Redesigning a nanobody against ribosomal protein eS24

The target is small ribosomal subunit protein eS24 from Methanothermobacter: MEIKITDEKENPLLSRTEIKFECLYHGEPTPKILEVKKKLVAMLNSDKDLLVVDALKPYFGEGKAKGYAKLYQDKKALEEIEQKHVIEKNLEEKMETEGEE

The starting binder is a nanobody: QVQLVETGGGLVQPGGSLRLSCTASGFTVSRYAMTWYRQAPGKQRELVAVILPRGDTPNYTDSVRGRFTISRDNTKNMVYLQMNSLKPEDTAVYYCNVDNRGSWGQGTQVTVSS

The two are predicted to dock like this:
Amino acid sequence: MEIKITDEKENPLLSRTEIKFECLYHGEPTPKILEVKKKLVAMLNSDKDLLVVDALKPYFGEGKAKGYAKLYQDKKALEEIEQKHVIEKNLEEKMETEGEE
Amino acid sequence: QVQLVETGGGLVQPGGSLRLSCTASGFTVSRYAMTWYRQAPGKQRELVAVILPRGDTPNYTDSVRGRFTISRDNTKNMVYLQMNSLKPEDTAVYYCNVDNRGSWGQGTQVTVSS
């Protein structure tokens, strides 16, 4: 898939950069949030723990989707401001439940 | 169907006050970062104030700090902007927004003129 950043805007009052993008996946299934996140992190040379993909909205009958992502300045800002469900769908690993034995 | 309706704008003299209201439907304002923006004719839309989802912590741009107060009433699902000591430079259409997702209401006109 290909990602094209269409707008990138600083929001200093929310300690984040707000990113609008298009995702192109011609002939393939709609990408998952985590696949899009990995690519955005690489493209922006950013920290995976500070970037969340908020939304990915496919266009009908086309291998294309509109996306919204947010890159926070630090983890405190992300945890104070971001919605719990957005944080959860951006988690790369399940819980580390095995460490308790 | 997220909707935002701004009200409370008007014509006021310099030094005056206005209170803007943002009525939200289709979501709960306490769960989101809520933002006030303004746009003067021929200028880009600019940040004014934000209120954080948890703890209701406000933040302001330097141009309005000390004069404007953002607040939230969760029982009415509304966000407010109390504007005091108004200056001609505050003349603009004011918009509220949820998490800066780009869904904009009609805005409310504030005109500060002698």
């Amino acid at each position: 898939m290909e990602i094209k950043i269409t707008d990138e805007k600083e929001n200093p009052l929310l300690s984040r950069t707000e990113i609008k993008f298009e995702c192109l996946y011609h002939g393939e299934p709609t990408p998952k949030i985590l696949e899009v996140k990995k690519k955005l992190v690489a493209m922006l040379n950013s920290d995976k723990d500070l970037l969340v993909v908020d939304a990915l909205k496919p266009y009908f009958g086309e291998g294309k989707a509109k996306g919204y992502a947010k890159l926070y300045q630090d983890k405190k800002a992300l945890e104070e401001i971001e919605q719990k469900h957005v944080i959860e769908k951006n988690l790369e690993e399940k819980m580390e439940t095995e460490g308790e034995e | 169907q997220v909707q935002l309706v701004e009200t409370g704008g008007g014509l006021v003299q310099p030094g005056g006050s206005l209170r803007l209201s943002c009525t939200a439907s289709g979501f709960t304002v306490s769960r989101y970062a809520m933002t006030w923006y303004r746009q003067a004719p021929g200028k880009q839309r600019e940040l004014v104030a934000v209120i954080l989802p948890r703890g209701d912590t406000p933040n302001y741009t330097d141009s309005v700090r000390g004069r404007f107060t953002i607040s939230r009433d969760n029982t009415k699902n509304m966000v407010y902007l109390q504007m005091n000591s108004l200056k001609p430079e505050d003349t603009a259409v004011y918009y509220c927004n949820v998490d800066n997702r780009g869904s904009w209401g009609q805005g409310t006109q504030v005109t500060v003129s002698s």

Residues are numbered sequentially along each chain, without an antibody numbering scheme. Nothing here is measured in a lab: every structure is a prediction, and every effect is judged from the computed interface.

The site combines a loop bearing the target's L13 and L14, a charged sheet including R16, E18, D54, Y68 and K70, and a short helix, E79 to I81, followed by E82 and Q83. The nanobody's CDR2 meets the loop and helix, CDR3 lies on the sheet, and CDR1 touches L14 and Q83. The starting design is the current lead until a variant outranks it.

1. The first round combines Y32->W in CDR1, R54->G in CDR2 and D99->S in CDR3. On the target, Y32 rests against Q83, R54 hydrogen bonds to the backbone of E79, E80 and E82, and D99 forms salt bridges with R16 and K70. The variant ranks far lower and cannot be placed reliably. Losing two polar anchors is a plausible cause, though the substitutions cannot be separated.

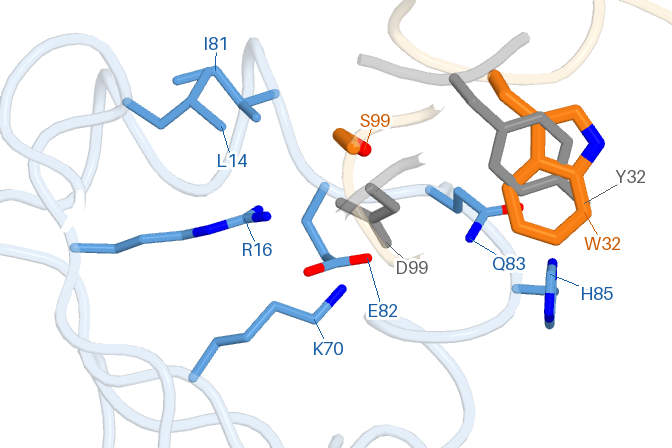
D99->S and Y32->W near target R16, K70 and Q83, with old side chains gray, new ones orange and target residues blue. The close-ups each come from a single predicted structure, whose polar contacts are dashed; the text counts only contacts that most of the models share.

2. Next come L52->P, R54->K and R101->G. L52 contacts the target's I81, R54 holds the helix end, and R101, in CDR3, pairs with target D54 and leans on Y68. Predicted affinity falls, and the binding mode becomes uncertain. Proline may distort CDR2, while glycine cannot supply the salt bridge.

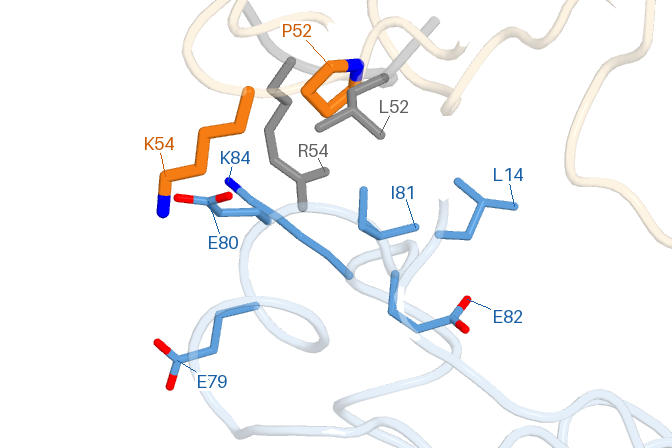
R54->K and L52->P beside target E79, E80, I81 and E82.

3. D99->G is tried alone. Besides its salt bridges, D99 uses its backbone to hydrogen bond with target R16 and Y68. The calculation strongly disfavors the change and finds no dependable pose. The carboxylate probably matters, despite the like charges of target D54 and E82 nearby.

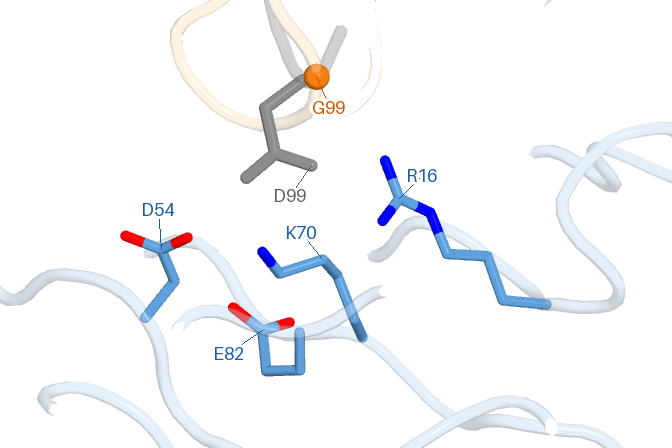
D99->G laid onto the earlier pose, with target R16, D54, K70 and E82.

4. P53->V, R54->A and R101->Y replace the residues touching the target's I81, helix backbone and D54, respectively. This design ranks much lower, with no trustworthy placement. Removing both arginines from an acidic surface may be responsible.

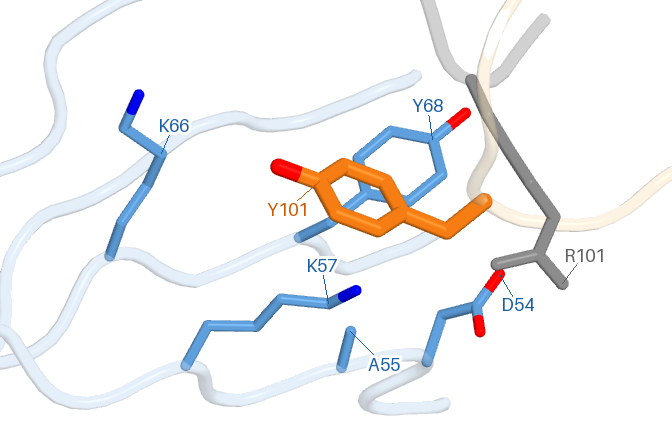
R101->Y near target D54 and Y68.

5. This round joins Y32->M, R54->A and N59->S. Y32 lies against target Q83, R54 bonds to the helix end, and N59, in CDR2, touches target L13. Predicted affinity falls sharply and the complex is poorly defined. Alanine cannot make arginine's hydrogen bonds, but the other changes may contribute.

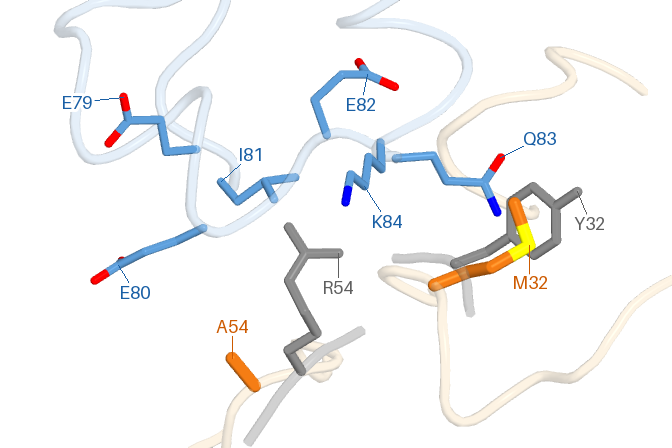
R54->A and Y32->M beside target residues E79 to K84.

6. With T35->S, V50->Y and P53->T, the changes face the target's hydrophobic residues: T35 grazes L14, V50 sits on L13 and L14, and P53 meets I81. The set is heavily disfavored by the calculation, which settles on no clear pose. Tyrosine may be too bulky for the space beside the leucines.

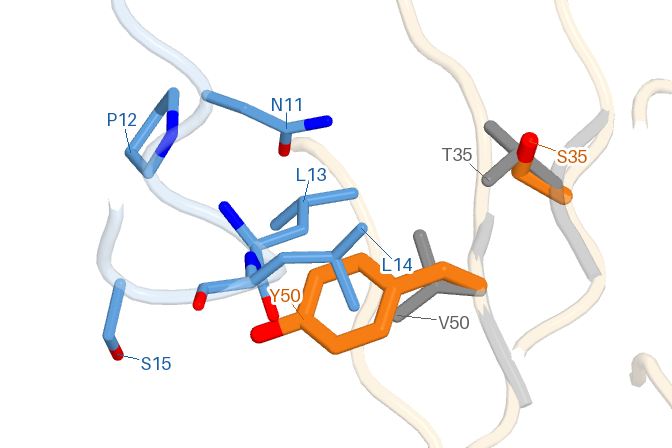
V50->Y and T35->S laid onto the earlier pose, near target L13 and L14.

7. R54->A returns with N59->F and R101->T, altering contacts with the target's helix end, L13 and D54. The result ranks far lower and lacks a reliable pose. Both arginines are again missing, so phenylalanine cannot be judged by itself.

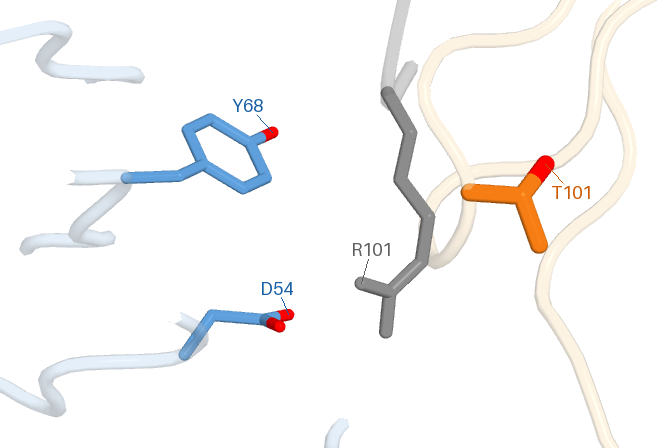
R101->T laid onto the earlier pose, with target D54 and Y68.

8. V50->N and N59->L change two residues on the target's leucine loop, while R101->K changes the partner of target D54. Predicted affinity drops steeply, leaving the placement unresolved. Lysine retains the charge, so putting polar asparagine against the leucines is one suspect among the three.

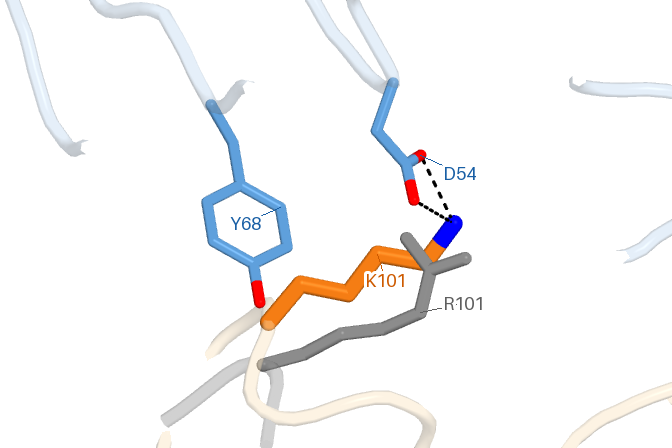
R101->K beside target D54 and Y68.

9. D99->W puts a large aromatic group where aspartate bridges target R16 and K70. It ranks far lower, without a convincing pose. Since glycine also fares badly here, the lost charge pairing is a likelier explanation than size alone.

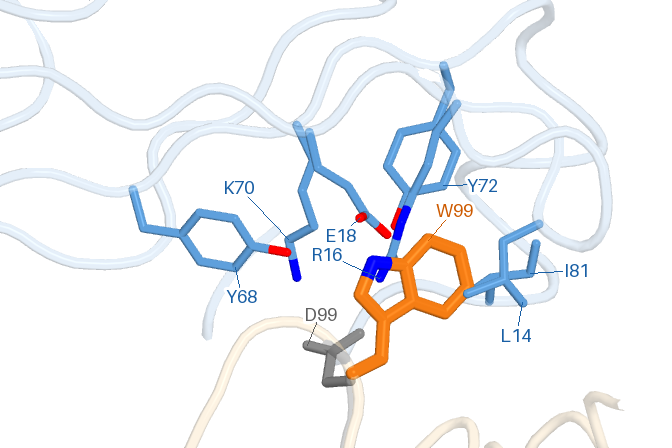
D99->W laid onto the earlier pose, among target R16, E18, Y68 and K70.

10. Y32->V shrinks the side chain resting on target Q83. The ranking is essentially unchanged, and the starting design remains the current lead. Valine still reaches Q83, suggesting that this contact needs no ring.

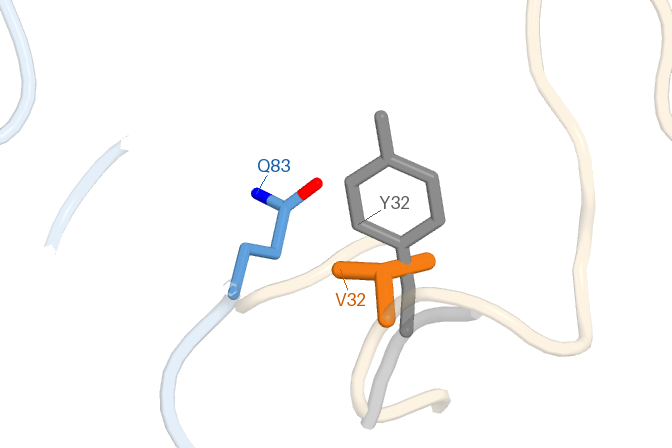
Y32->V next to target Q83.

11. G102->W adds a side chain at a CDR3 position with no consistent target contact. Predicted affinity rises, and this becomes the current lead. The tryptophan lies against the target's K20, A55, K57, K66, G67 and Y68. Small residues and the hydrocarbon stems of lysines probably make a good bed for its broad, flat ring.

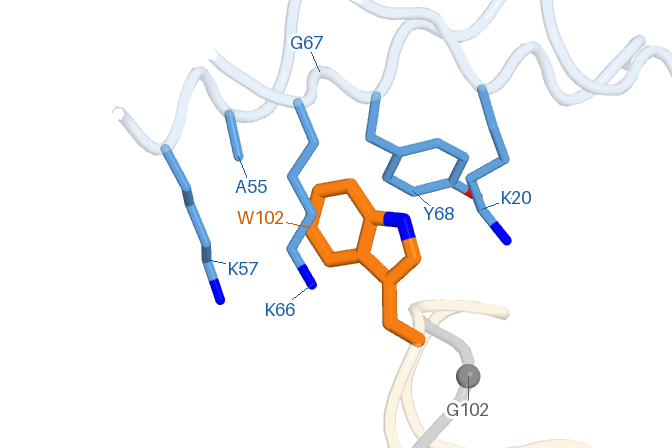
G102->W with target K20, A55, K57, K66, G67 and Y68.

12. R54->K is now tested alone, at the residue bonded to the backbone of target E79, E80 and E82. The calculation disfavors it. Lysine loses those bonds and only brushes E80. Charge seems insufficient: arginine's branched guanidinium can reach several carbonyls at once.

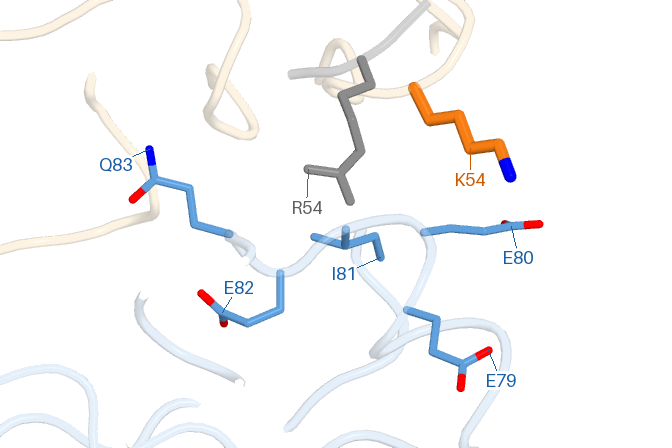
R54->K beside target residues E79 to Q83.

13. Y32->F removes the hydroxyl from the ring against target Q83. Predicted affinity holds about level, and the current lead stays. Phenylalanine keeps the contact, so the hydroxyl appears dispensable.

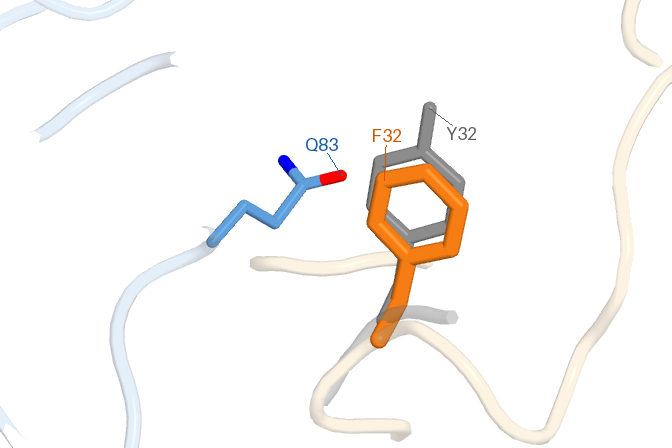
Y32->F next to target Q83.

14. R54->K, R101->G and W102->Y together alter the helix contact, the salt bridge to target D54 and the ring on the sheet. The variant ranks far lower. Lysine just grazes target E80, glycine makes no lasting contact, and tyrosine only skims target A55 and K57. The binder's D99 also loses its backbone bonds, and its A33 leaves target L14, suggesting a wider loosening.

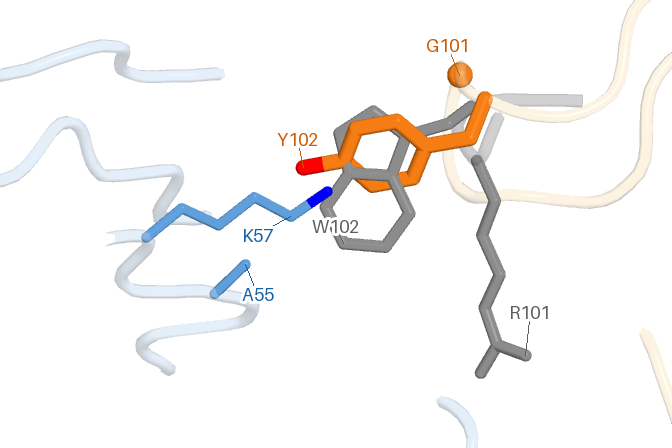
W102->Y and R101->G near target A55 and K57, with the old binder laid onto the new pose.

15. This round makes R31->K, L52->P and R54->Y. On the target, R31 now only brushes Q83, L52 contacts E80 and I81, and R54 holds the helix end. Predicted affinity falls. Lysine keeps the faint Q83 contact, but proline loses touch and tyrosine merely grazes target K84. A weaker hold by CDR2 is the likely cost.

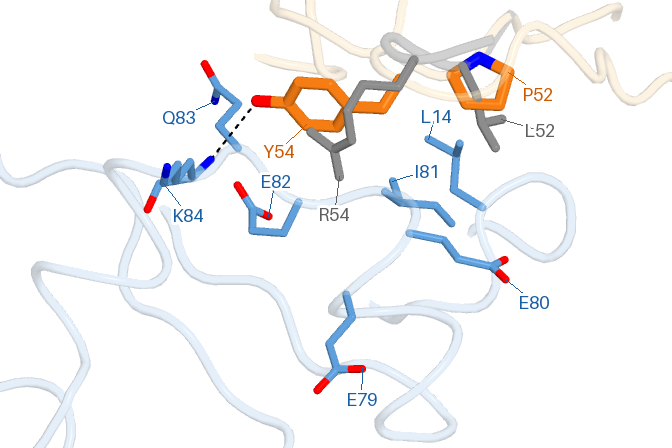
R54->Y and L52->P near target E79, E80, I81 and K84.

16. V50->I, T57->R and N100->G arrive together. V50 sits on target L13 and L14, T57 in CDR2 has no regular partner, and N100 in CDR3 hydrogen bonds to target E18 and, through its backbone, K20. The calculation favors the trio, which becomes the current lead. Isoleucine keeps both leucine contacts, the new arginine forms a salt bridge with target E80, and glycine gives up E18 but keeps K20. The added bridge may explain the gain, though it is not tested alone.

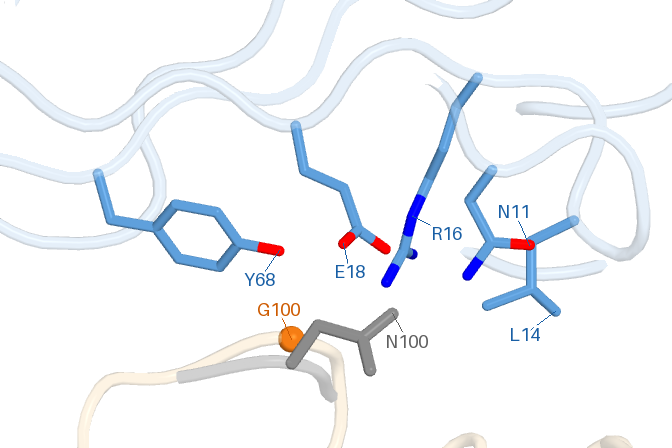
N100->G with target R16, E18 and Y68.

17. R101->G, on its own, removes the side chain that pairs with target D54 and rests on Y68. Predicted affinity falls a long way. Glycine makes a backbone bond to target K20 and CDR2 gains some contacts, but the binder's Y32 and A33 lose theirs, and D99 loses its backbone bond to target R16. The arginine probably helps seat the whole interface.

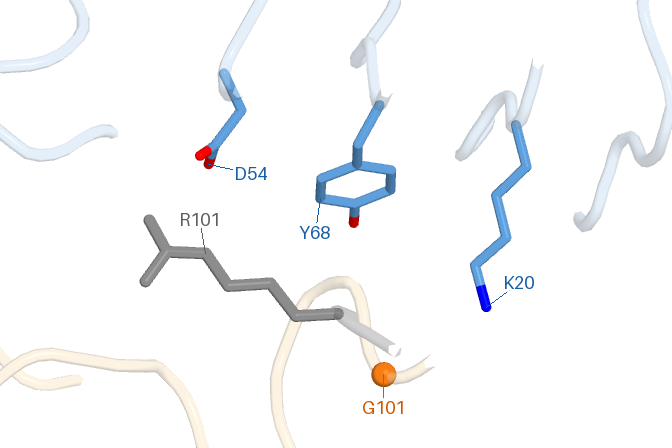
R101->G near target K20, D54 and Y68.

18. R31->T and L52->F accompany I50->V, a return to the original valine. On the target, R31 grazes Q83, L52 touches I81, and I50 covers L13 and L14. The design ranks higher and becomes the current lead. Threonine and valine keep their predecessors' contacts, while phenylalanine spans target L14, E80 and I81. Elsewhere, the binder's P53 meets target I81, N59 hydrogen bonds to the backbone of target L13, and T61 touches that leucine. The ring may fill the gap between loop and helix, but the three changes share the credit.

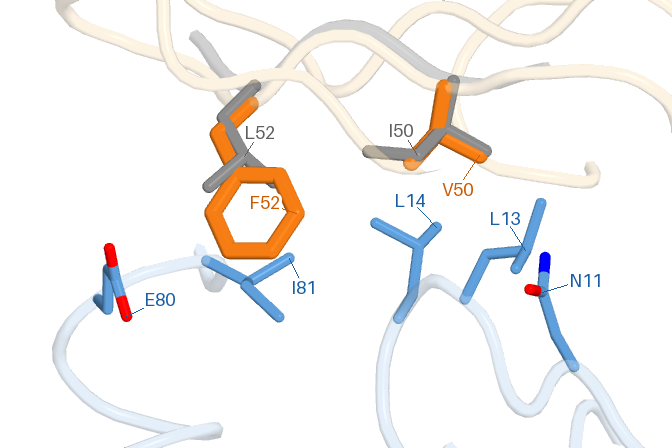
L52->F and I50->V among target L13, L14, E80 and I81.

The best design overall carries R31->T, L52->F, T57->R, N100->G and G102->W. It ranks far above the start, with a confidently predicted interface: QVQLVETGGGLVQPGGSLRLSCTASGFTVSTYAMTWYRQAPGKQRELVAVIFPRGDRPNYTDSVRGRFTISRDNTKNMVYLQMNSLKPEDTAVYYCNVDGRWSWGQGTQVTVSS

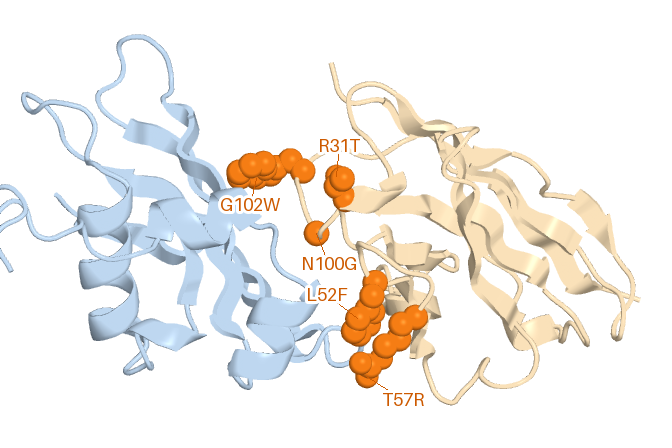
The final complex, with the target pale blue, the binder pale orange and side chains that differ from the start as orange spheres.

What does this target want from a binder? The predictions favor three charged anchors: aspartate at binder position 99 between target R16 and K70, arginine at 101 against target D54 and Y68, and arginine at 54 on the backbone at the helix end. They also favor tryptophan at 102, lying across the sheet near target A55 and G67.

The target's L13, L14 and I81 appear to suit nonpolar partners, here the binder's A33, L47, V50, F52 and P53. Phenylalanine at 52, arginine at 57 facing target E80, and glycine at 100 belong to favored combinations, so their individual worth is less certain. Position 32 tolerates valine or phenylalanine.

The clearest things to avoid are removing the charge at 99, cutting 101 back to glycine, and treating lysine as a stand-in for arginine at 54. Proline at 52 and tyrosine or asparagine at 50 also merit caution, although they appear only alongside other substitutions.